# Binder Design Review: Methylmalonyl-CoA Mutase from *Paenibacillus*

The target is methylmalonyl-CoA mutase from *Paenibacillus*, possibly a single domain of it.

Target sequence: MNSTHPGFGSETKRPPTVLIAKCGLDGHDRGALVVARGLREEGFAVFYTGIRRTPEEVARQAVDVAADCVGLSSLAGAHLTIVPRLVDALRDAGWRGLLVVGGIIPAADEPALRATGVAAVFRPHQRVSEAAAFLRDALHTANGIFGENEVG

Starting binder, the first reference: GKKKKKAKKLIKKFIKFLRKIRKKNGKISKKEKKKLKKLLKKFLKKRKSGKMSPSDVATIKIILKFIDKGSVNYFFVANALFAMLAALLRRLQ

The predicted pose of the binder on its target:
């Protein structure tokens, strides 16, 4: 705990950490658990919040586990309400990672979610390996490694 | 060709600017807010040559509305824009 540093650096001592979250009244967790297992097989350290968490609970856990990425698993309905609240909670907690959303999200809603600060929206049929590849690339960027060394 | 190279240059310039916003934890000045709006509008004008999807265009338009309302989380919006621009850059080369 005391070895956790607030600033991201080029340090690669630990595997990338993903917190998979379920917020609101959504009680379905089978898909989130399958994704968590797949990401662990891809080399990520993966934590899962459990169902029906508040945005504030998710944000606290993201800080507690030093998550590099929070992935909100959503089935429907409340994502346009929940996601802005989660962004605010993560900001208020001082968390500096990447937020992604997965699940059944109408395509028409994706621009609004992205405009709120969601880095990517994953569809239910996408393979976990595709999400893992995106996260590796995006997390290198978040750590600053991707920037100057990756420019052309 | 030439259109592809110009699009890449614009994307790289925008990525560099977004990295500065991220480093400042999203705390941007009025001058930086004006620059962000200018870059977003330039991308809308050049959306066909930059190979922007309709979803990308819609996202930028909504971000511009949020900026005008003063209710933008610039750190997280910079992350979302950076991901969009990195994907566009990979599609161009």

Every structure and every outcome below is computed by a structure prediction model, and no experiment has confirmed any of it.

## Round 1: L18R

Round 1 tries L18R; binding to the target drops sharply, per the model, so the starting design remains the reference. Leu18 is on the binder's helix 1 and has no lasting contact with the target, and neither does Arg18. The binder nevertheless settles differently: Asn25 loses its hydrogen bond to the target's Arg96, and Asn79 and Phe82 lose their packing on Leu98 and Thr141. Leu18 may support the binder's own fold, where a charge would be unwelcome.

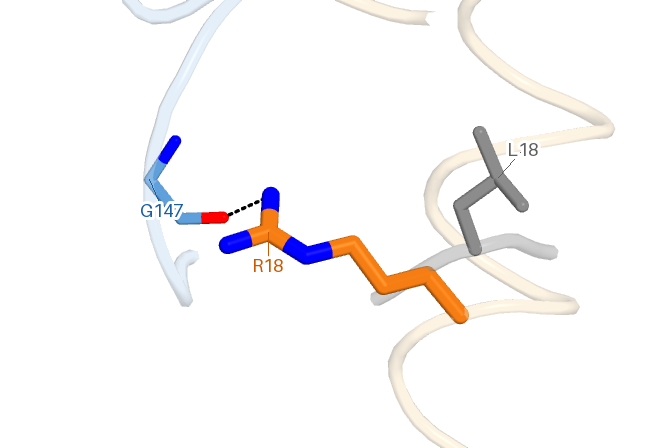
L18R near the target's Gly147, with the old side chain in gray, the new one in orange and the target in blue. The close-ups each come from a single predicted structure, whose polar contacts are dashed; the text counts only contacts that most of the models share.

## Round 2: F66L/F76V

Per the run, F66L/F76V appears to compromise binding, and the reference is unchanged. In the reference, Phe76 on helix 4 packs against the target's Val87, Leu90, Arg91, Trp95 and Gly117; Val76 keeps only Gly117. On helix 3, Leu66 nearly loses the contact Phe66 has with Ala115. Valine is probably too small to fill the space the aromatic ring occupies, though the two mutations can't be separated here.

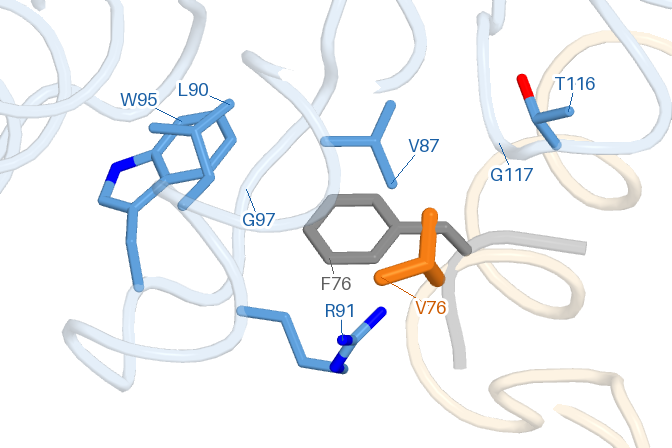
F76V beside the target's Val87, Leu90, Arg91, Trp95 and Gly117.

## Round 3: R19A/N79T

Once the R19A/N79T variant is considered, binding is expected to stay level with the reference, which is kept. Arg19, on helix 1, only grazes the target's Glu148, while Ala19 packs against Ile145 and Phe146. On helix 4, Asn79 packs on Leu98, and Thr79 makes only slight contact there. One plausible reading is that the new nonpolar contacts offset the weakened one.

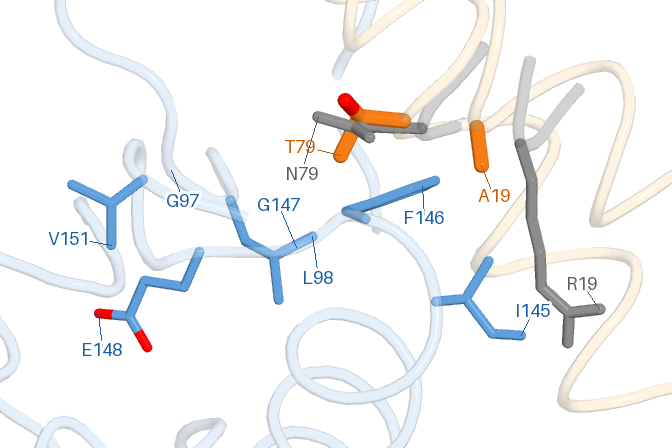
R19A and N79T, with the target's Leu98, Ile145, Phe146 and Glu148 among the residues shown.

## Round 4: A58Y/T59S

Bearing the A58Y/T59S substitutions, the binder is predicted to bind the target far less strongly, and the reference stays. Both positions are on helix 3. Ala58 packs on the target's Pro111, and Thr59 touches Pro111, Arg114 and Ala115. The variant's predicted placement is too uncertain to read new contacts from. Tyrosine is much larger than alanine and may not fit against Pro111, but T59S could contribute too.

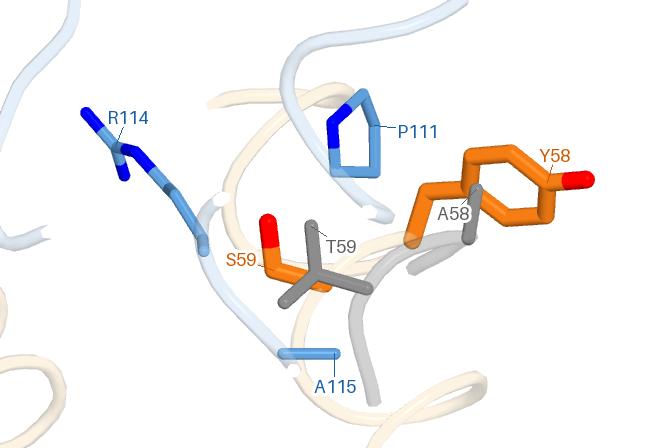
A58Y and T59S at the target's Pro111, Arg114 and Ala115.

## Round 5: F66V/A80E

For the F66V/A80E variant, the interface with the target is predicted to be much worse, so the reference carries on. Phe66 packs on the target's Ala115, and Ala80, on helix 4, sits against Gly117. Again the model gives no dependable placement for the variant. Glutamate brings both bulk and charge to a spot held by a small, nonpolar side chain, a likely problem, although the loss of Phe66's ring may also matter.

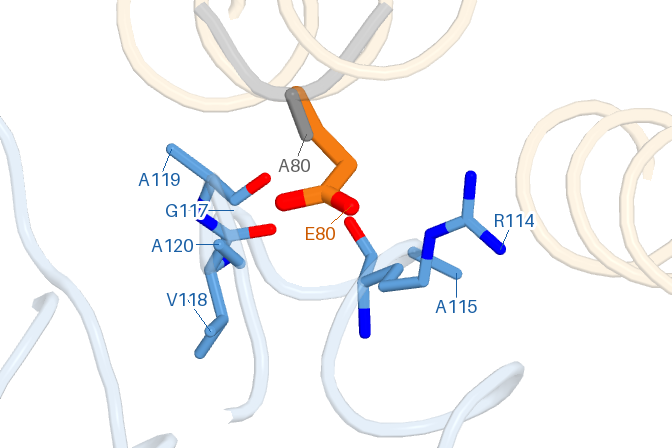
A80E, laid onto the earlier design's pose, near the target's Ala115, Gly117 and Val118.

## Round 6: A58V/V77I

A58V/V77I is worth a look, because it is predicted to impair binding to the target; the reference does not change. Val58 still packs on the target's Pro111, as Ala58 does. On helix 4, Val77 lightly touches Ala115, Thr116 and Gly117, whereas Ile77 packs more firmly on Ala115. The contacts therefore don't explain the loss. Both new side chains are larger, and the added bulk may fit poorly.

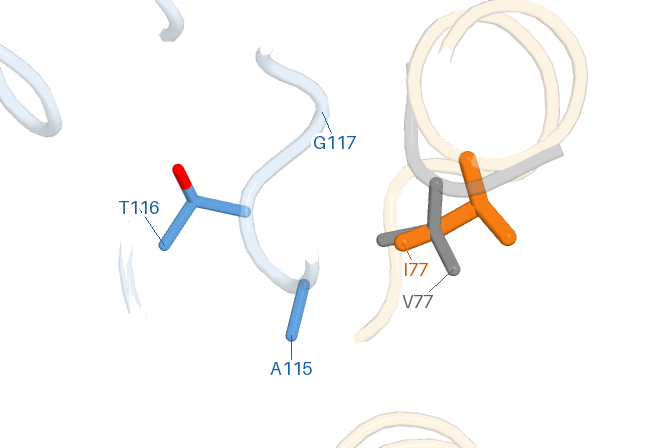
V77I against the target's Ala115, Thr116 and Gly117.

## Round 7: A58Y/A83R

Round 7 tries A58Y/A83R; binding to the target falls steeply, per the model, and the reference holds. Ala58 packs on the target's Pro111 and Ala83, on helix 4, on Ala119. With both replaced, no reliable arrangement is predicted, so the fate of these contacts is unknown. Each mutation puts a large side chain where a small one sits, which may crowd the interface; the pair doesn't show which matters more.

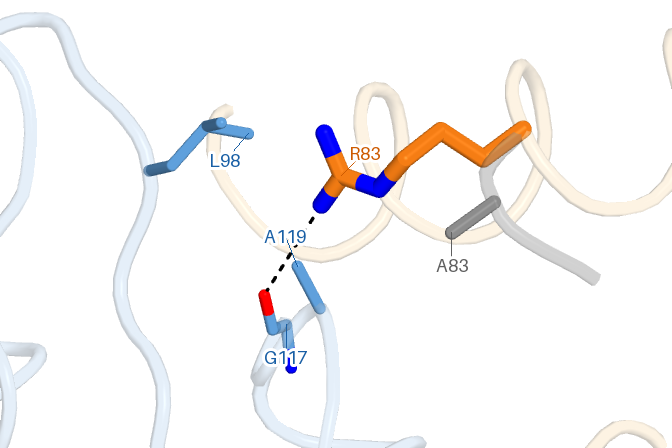
A83R near the target's Leu98, Gly117 and Ala119.

## Round 8: R22M

Per the run, R22M appears to be neutral, and the reference is retained. Arg22 is on helix 1, and its backbone hydrogen-bonds to the target's Arg96. Met22 keeps that bond, since it doesn't depend on the side chain, and adds packing on Ile145. Meanwhile, Asn25 loses its hydrogen bond to Arg96. The nonpolar gain may roughly balance the polar loss.

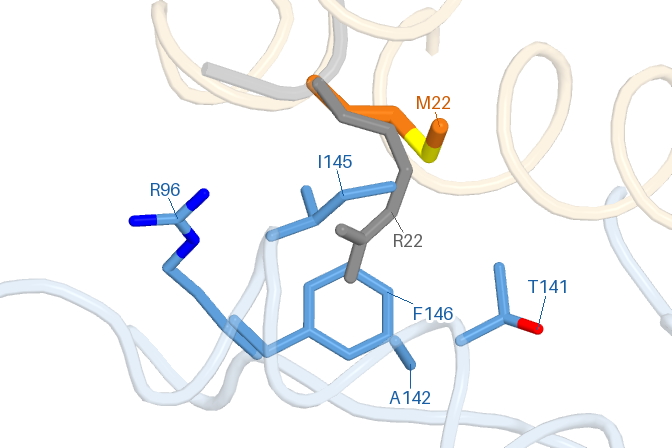
R22M near the target's Arg96, Ile145 and Phe146.

## Round 9: R22V/F66I

Once the R22V/F66I variant is considered, binding is expected to decrease relative to the reference, which stays in place. Val22 packs on the target's Ile145, but the backbone hydrogen bond to Arg96 is gone. Ile66 still packs on Ala115, as Phe66 does. Arg19 and Phe82 also gain contact with Ile145, and Asn79 with Phe146. The lost hydrogen bond may outweigh these gains, though F66I could be part of the cost.

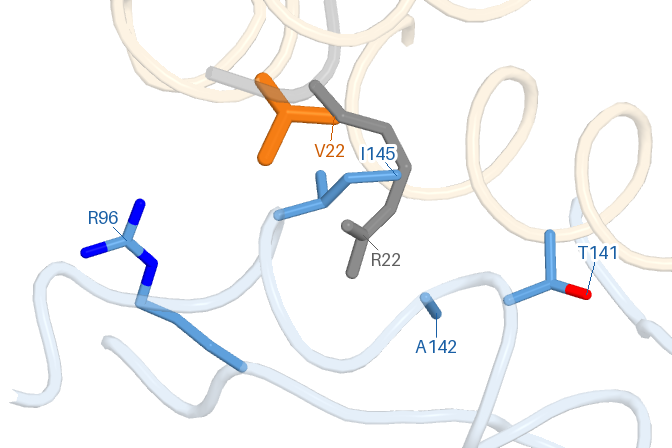
R22V beside the target's Arg96, Thr141, Ala142 and Ile145.

## Round 10: I63S/V77R

Bearing the I63S/V77R substitutions, the binder is predicted to bind the target far less strongly, and the reference stands. Ile63, on helix 3, packs on the target's Ala115, and Val77 lies lightly against Ala115, Thr116 and Gly117. The variant has no trustworthy predicted placement. Serine gives up much of isoleucine's nonpolar surface, while arginine adds length and charge; either could be harmful, and the round doesn't separate them.

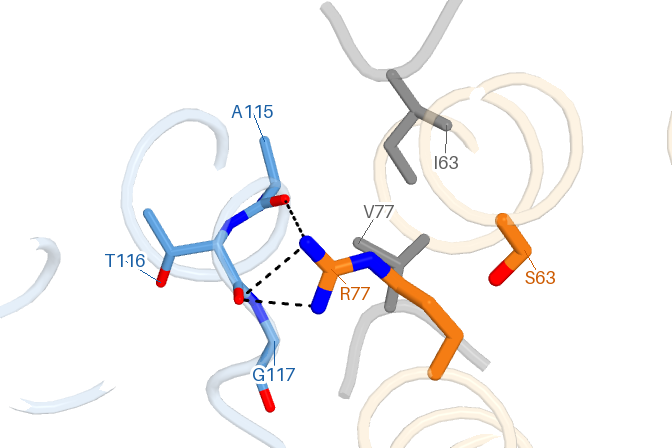
I63S and V77R near the target's Ala115, Thr116 and Gly117.

## Round 11: N73Q/F76W

For the N73Q/F76W variant, the interface with the target is predicted to be worse, and the reference is kept. Trp76 touches the same target residues as Phe76: Val87, Leu90, Arg91, Trp95 and Gly117. In the loop before helix 4, Asn73 packs on Val87, while Gln73 hydrogen-bonds to Arg91 instead. This contact list doesn't account for the loss. Tryptophan's larger ring may simply fit less well than phenylalanine's.

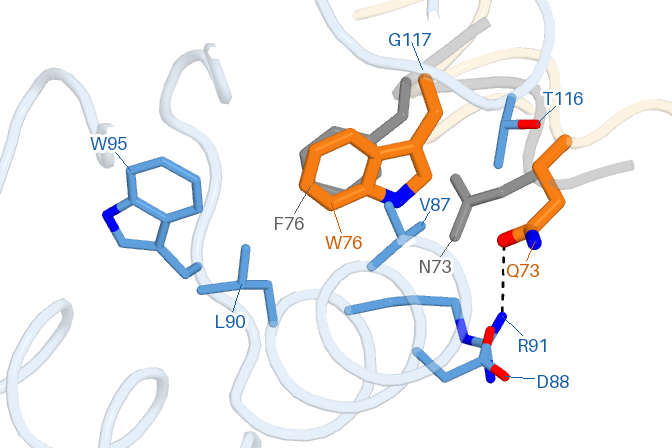
N73Q and F76W around the target's Val87, Leu90, Arg91 and Trp95.

## Round 12: M84I/R90F

M84I/R90F is worth a look, because it isn't predicted to move binding to the target; the reference remains. Both positions are on helix 4. Met84 only brushes the target's Arg114, and Ile84 packs against it. Arg90 forms a salt bridge with Asp137, which uncharged Phe90 cannot do, and Phe90 finds no lasting contact of its own. A benefit at one position may be hiding a cost at the other.

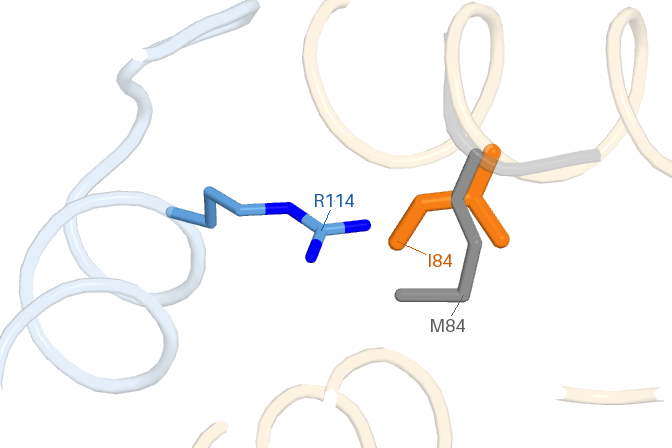
M84I at the target's Arg114.

## Round 13: M84I

Round 13 tries M84I; binding to the target rises, per the model, and this variant becomes the reference. With Arg90 left in place, Ile84 again packs on the target's Arg114, where Met84 barely reaches. That closer contact probably helps. Because rounds 12 and 13 start from the same design, comparing them suggests that R90F cancels the gain, in keeping with its lost salt bridge to Asp137.

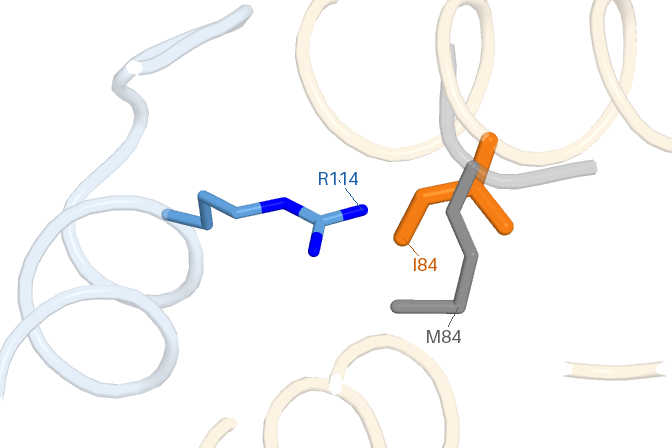
M84I alone, at the target's Arg114.

## Round 14: R22K/V77M

Per the run, R22K/V77M appears to compromise binding severely, so the M84I design stays as the reference. Lys22 keeps the backbone hydrogen bond to the target's Arg96 but not Arg22's packing on Ile145. Met77 touches only Gly117, and lightly. Thr59, Asn73 and Ala80 lose their packing on Pro111, Val87 and Gly117, while Arg19's side chain gains hydrogen bonds to the backbone of His140 and Thr141. Longer Met77 may disturb the fit, but the pair leaves this open.

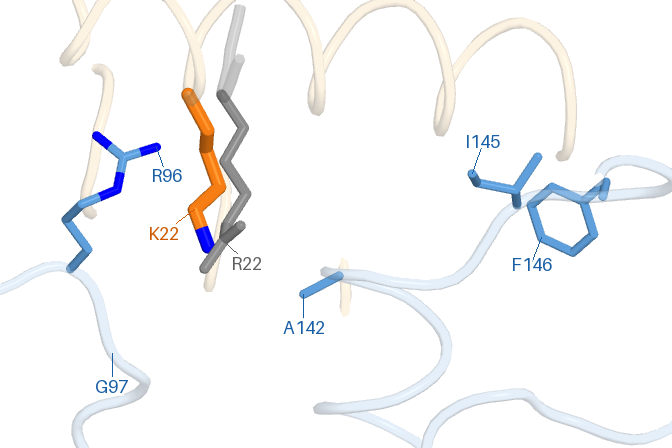
R22K near the target's Arg96, Ala142, Ile145 and Phe146.

## Round 15: N25G/F82L

Once the N25G/F82L variant is considered, binding is expected to increase relative to the reference, and both mutations are carried forward. Residue 25, in the loop after helix 1, only skims the target's Arg96 before and after. On helix 4, Phe82 packs on Ile145, whereas Leu82 packs on Thr141. Arg22 now packs on Ala142, and its side chain hydrogen-bonds to that residue's backbone. These new contacts may explain the gain, but neither mutation can claim it alone.

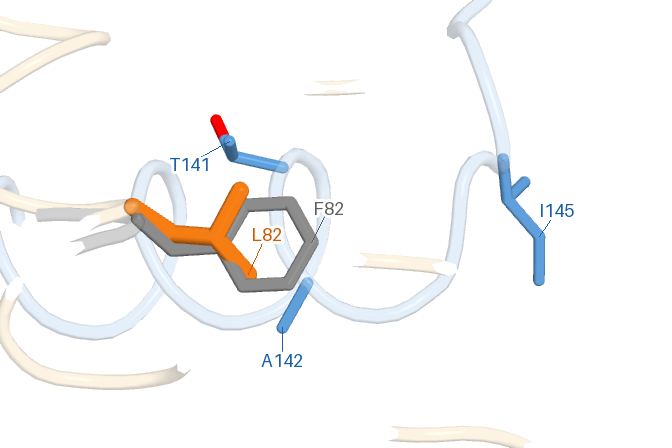
F82L among the target's Thr141, Ala142 and Ile145.

## Round 16: R22K/V77T

Bearing the R22K/V77T substitutions, the binder is predicted to bind the target with unchanged strength, and the round 15 design stays as the reference. Lys22's side chain hydrogen-bonds to the backbone of the target's Phe146, where Arg22 uses Ala142. Thr77 makes the same light contacts as Val77 with Ala115, Thr116 and Gly117. Threonine is close to valine in size, which may be why the change is tolerated.

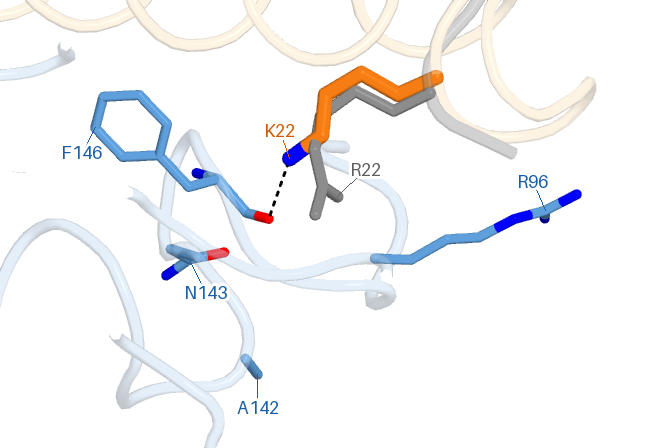
R22K near the target's Arg96, Ala142 and Phe146.

## Round 17: I62L/F66K

For the I62L/F66K variant, the interface with the target is predicted to be better, and it becomes the reference. On helix 3, Leu62 packs on the target's Pro111, Ala112 and Ala115, just as Ile62 does. Lys66 still packs on Ala115, while Thr59 loses its contact there. The contacts alone don't explain the gain. Lysine may cover Ala115 with the nonpolar part of its chain while its charge stays near water, but the two mutations arrive together.

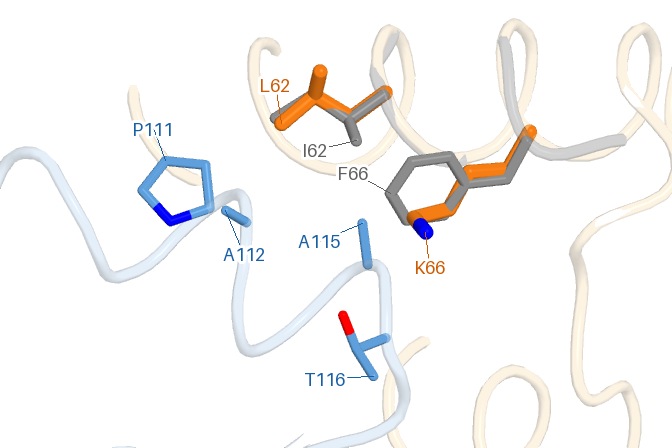
I62L and F66K at the target's Pro111, Ala112 and Ala115.

## The final design

The round 17 design is the overall best, and it is predicted to bind far better than the starting binder. It carries N25G, I62L, F66K, F82L and M84I.

Final binder sequence: GKKKKKAKKLIKKFIKFLRKIRKKGGKISKKEKKKLKKLLKKFLKKRKSGKMSPSDVATIKLILKKIDKGSVNYFFVANALLAILAALLRRLQ

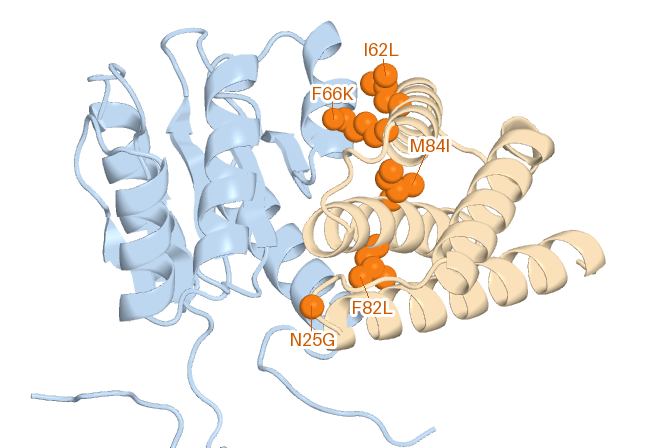
The whole final complex, with the target in pale blue, the binder in pale orange and the changed side chains as orange spheres.

## What this target wants from a binder

The predictions favor a mostly nonpolar interface built on helices 3 and 4, with polar contacts around it. At position 76, they favor phenylalanine, which meets the target's Val87, Leu90, Arg91, Trp95 and Gly117; variants with valine and tryptophan both do worse, each alongside a second mutation.

Position 58, against Pro111, seems to want a small side chain: alanine stays, and every variant with valine or tyrosine there loses, always with a partner mutation. Positions 80 and 83 also hold alanine in the best design, and the one variant with a large, charged residue at each fares far worse. Position 77 accepts threonine in place of valine, while variants with isoleucine, methionine or arginine lose ground.

Isoleucine at 84, packed on Arg114, has the clearest support, because it is tested alone. Arginine at 90 is worth keeping for its salt bridge with Asp137. Asp56 likewise pairs with Arg114 in the final model, though it is never varied.

Leucine at 62 and lysine at 66 are favored as a pair, as are glycine at 25 and leucine at 82; how the credit divides is unknown. Variants with leucine, isoleucine or valine at 66 all do worse, again in company. Position 22 is more forgiving: methionine is neutral alone, and lysine is neutral alongside V77T.

The main things to avoid are bulk or charge at the small positions on helices 3 and 4, losing the aromatic ring at 76, and a charge at Leu18, which matters despite never touching the target.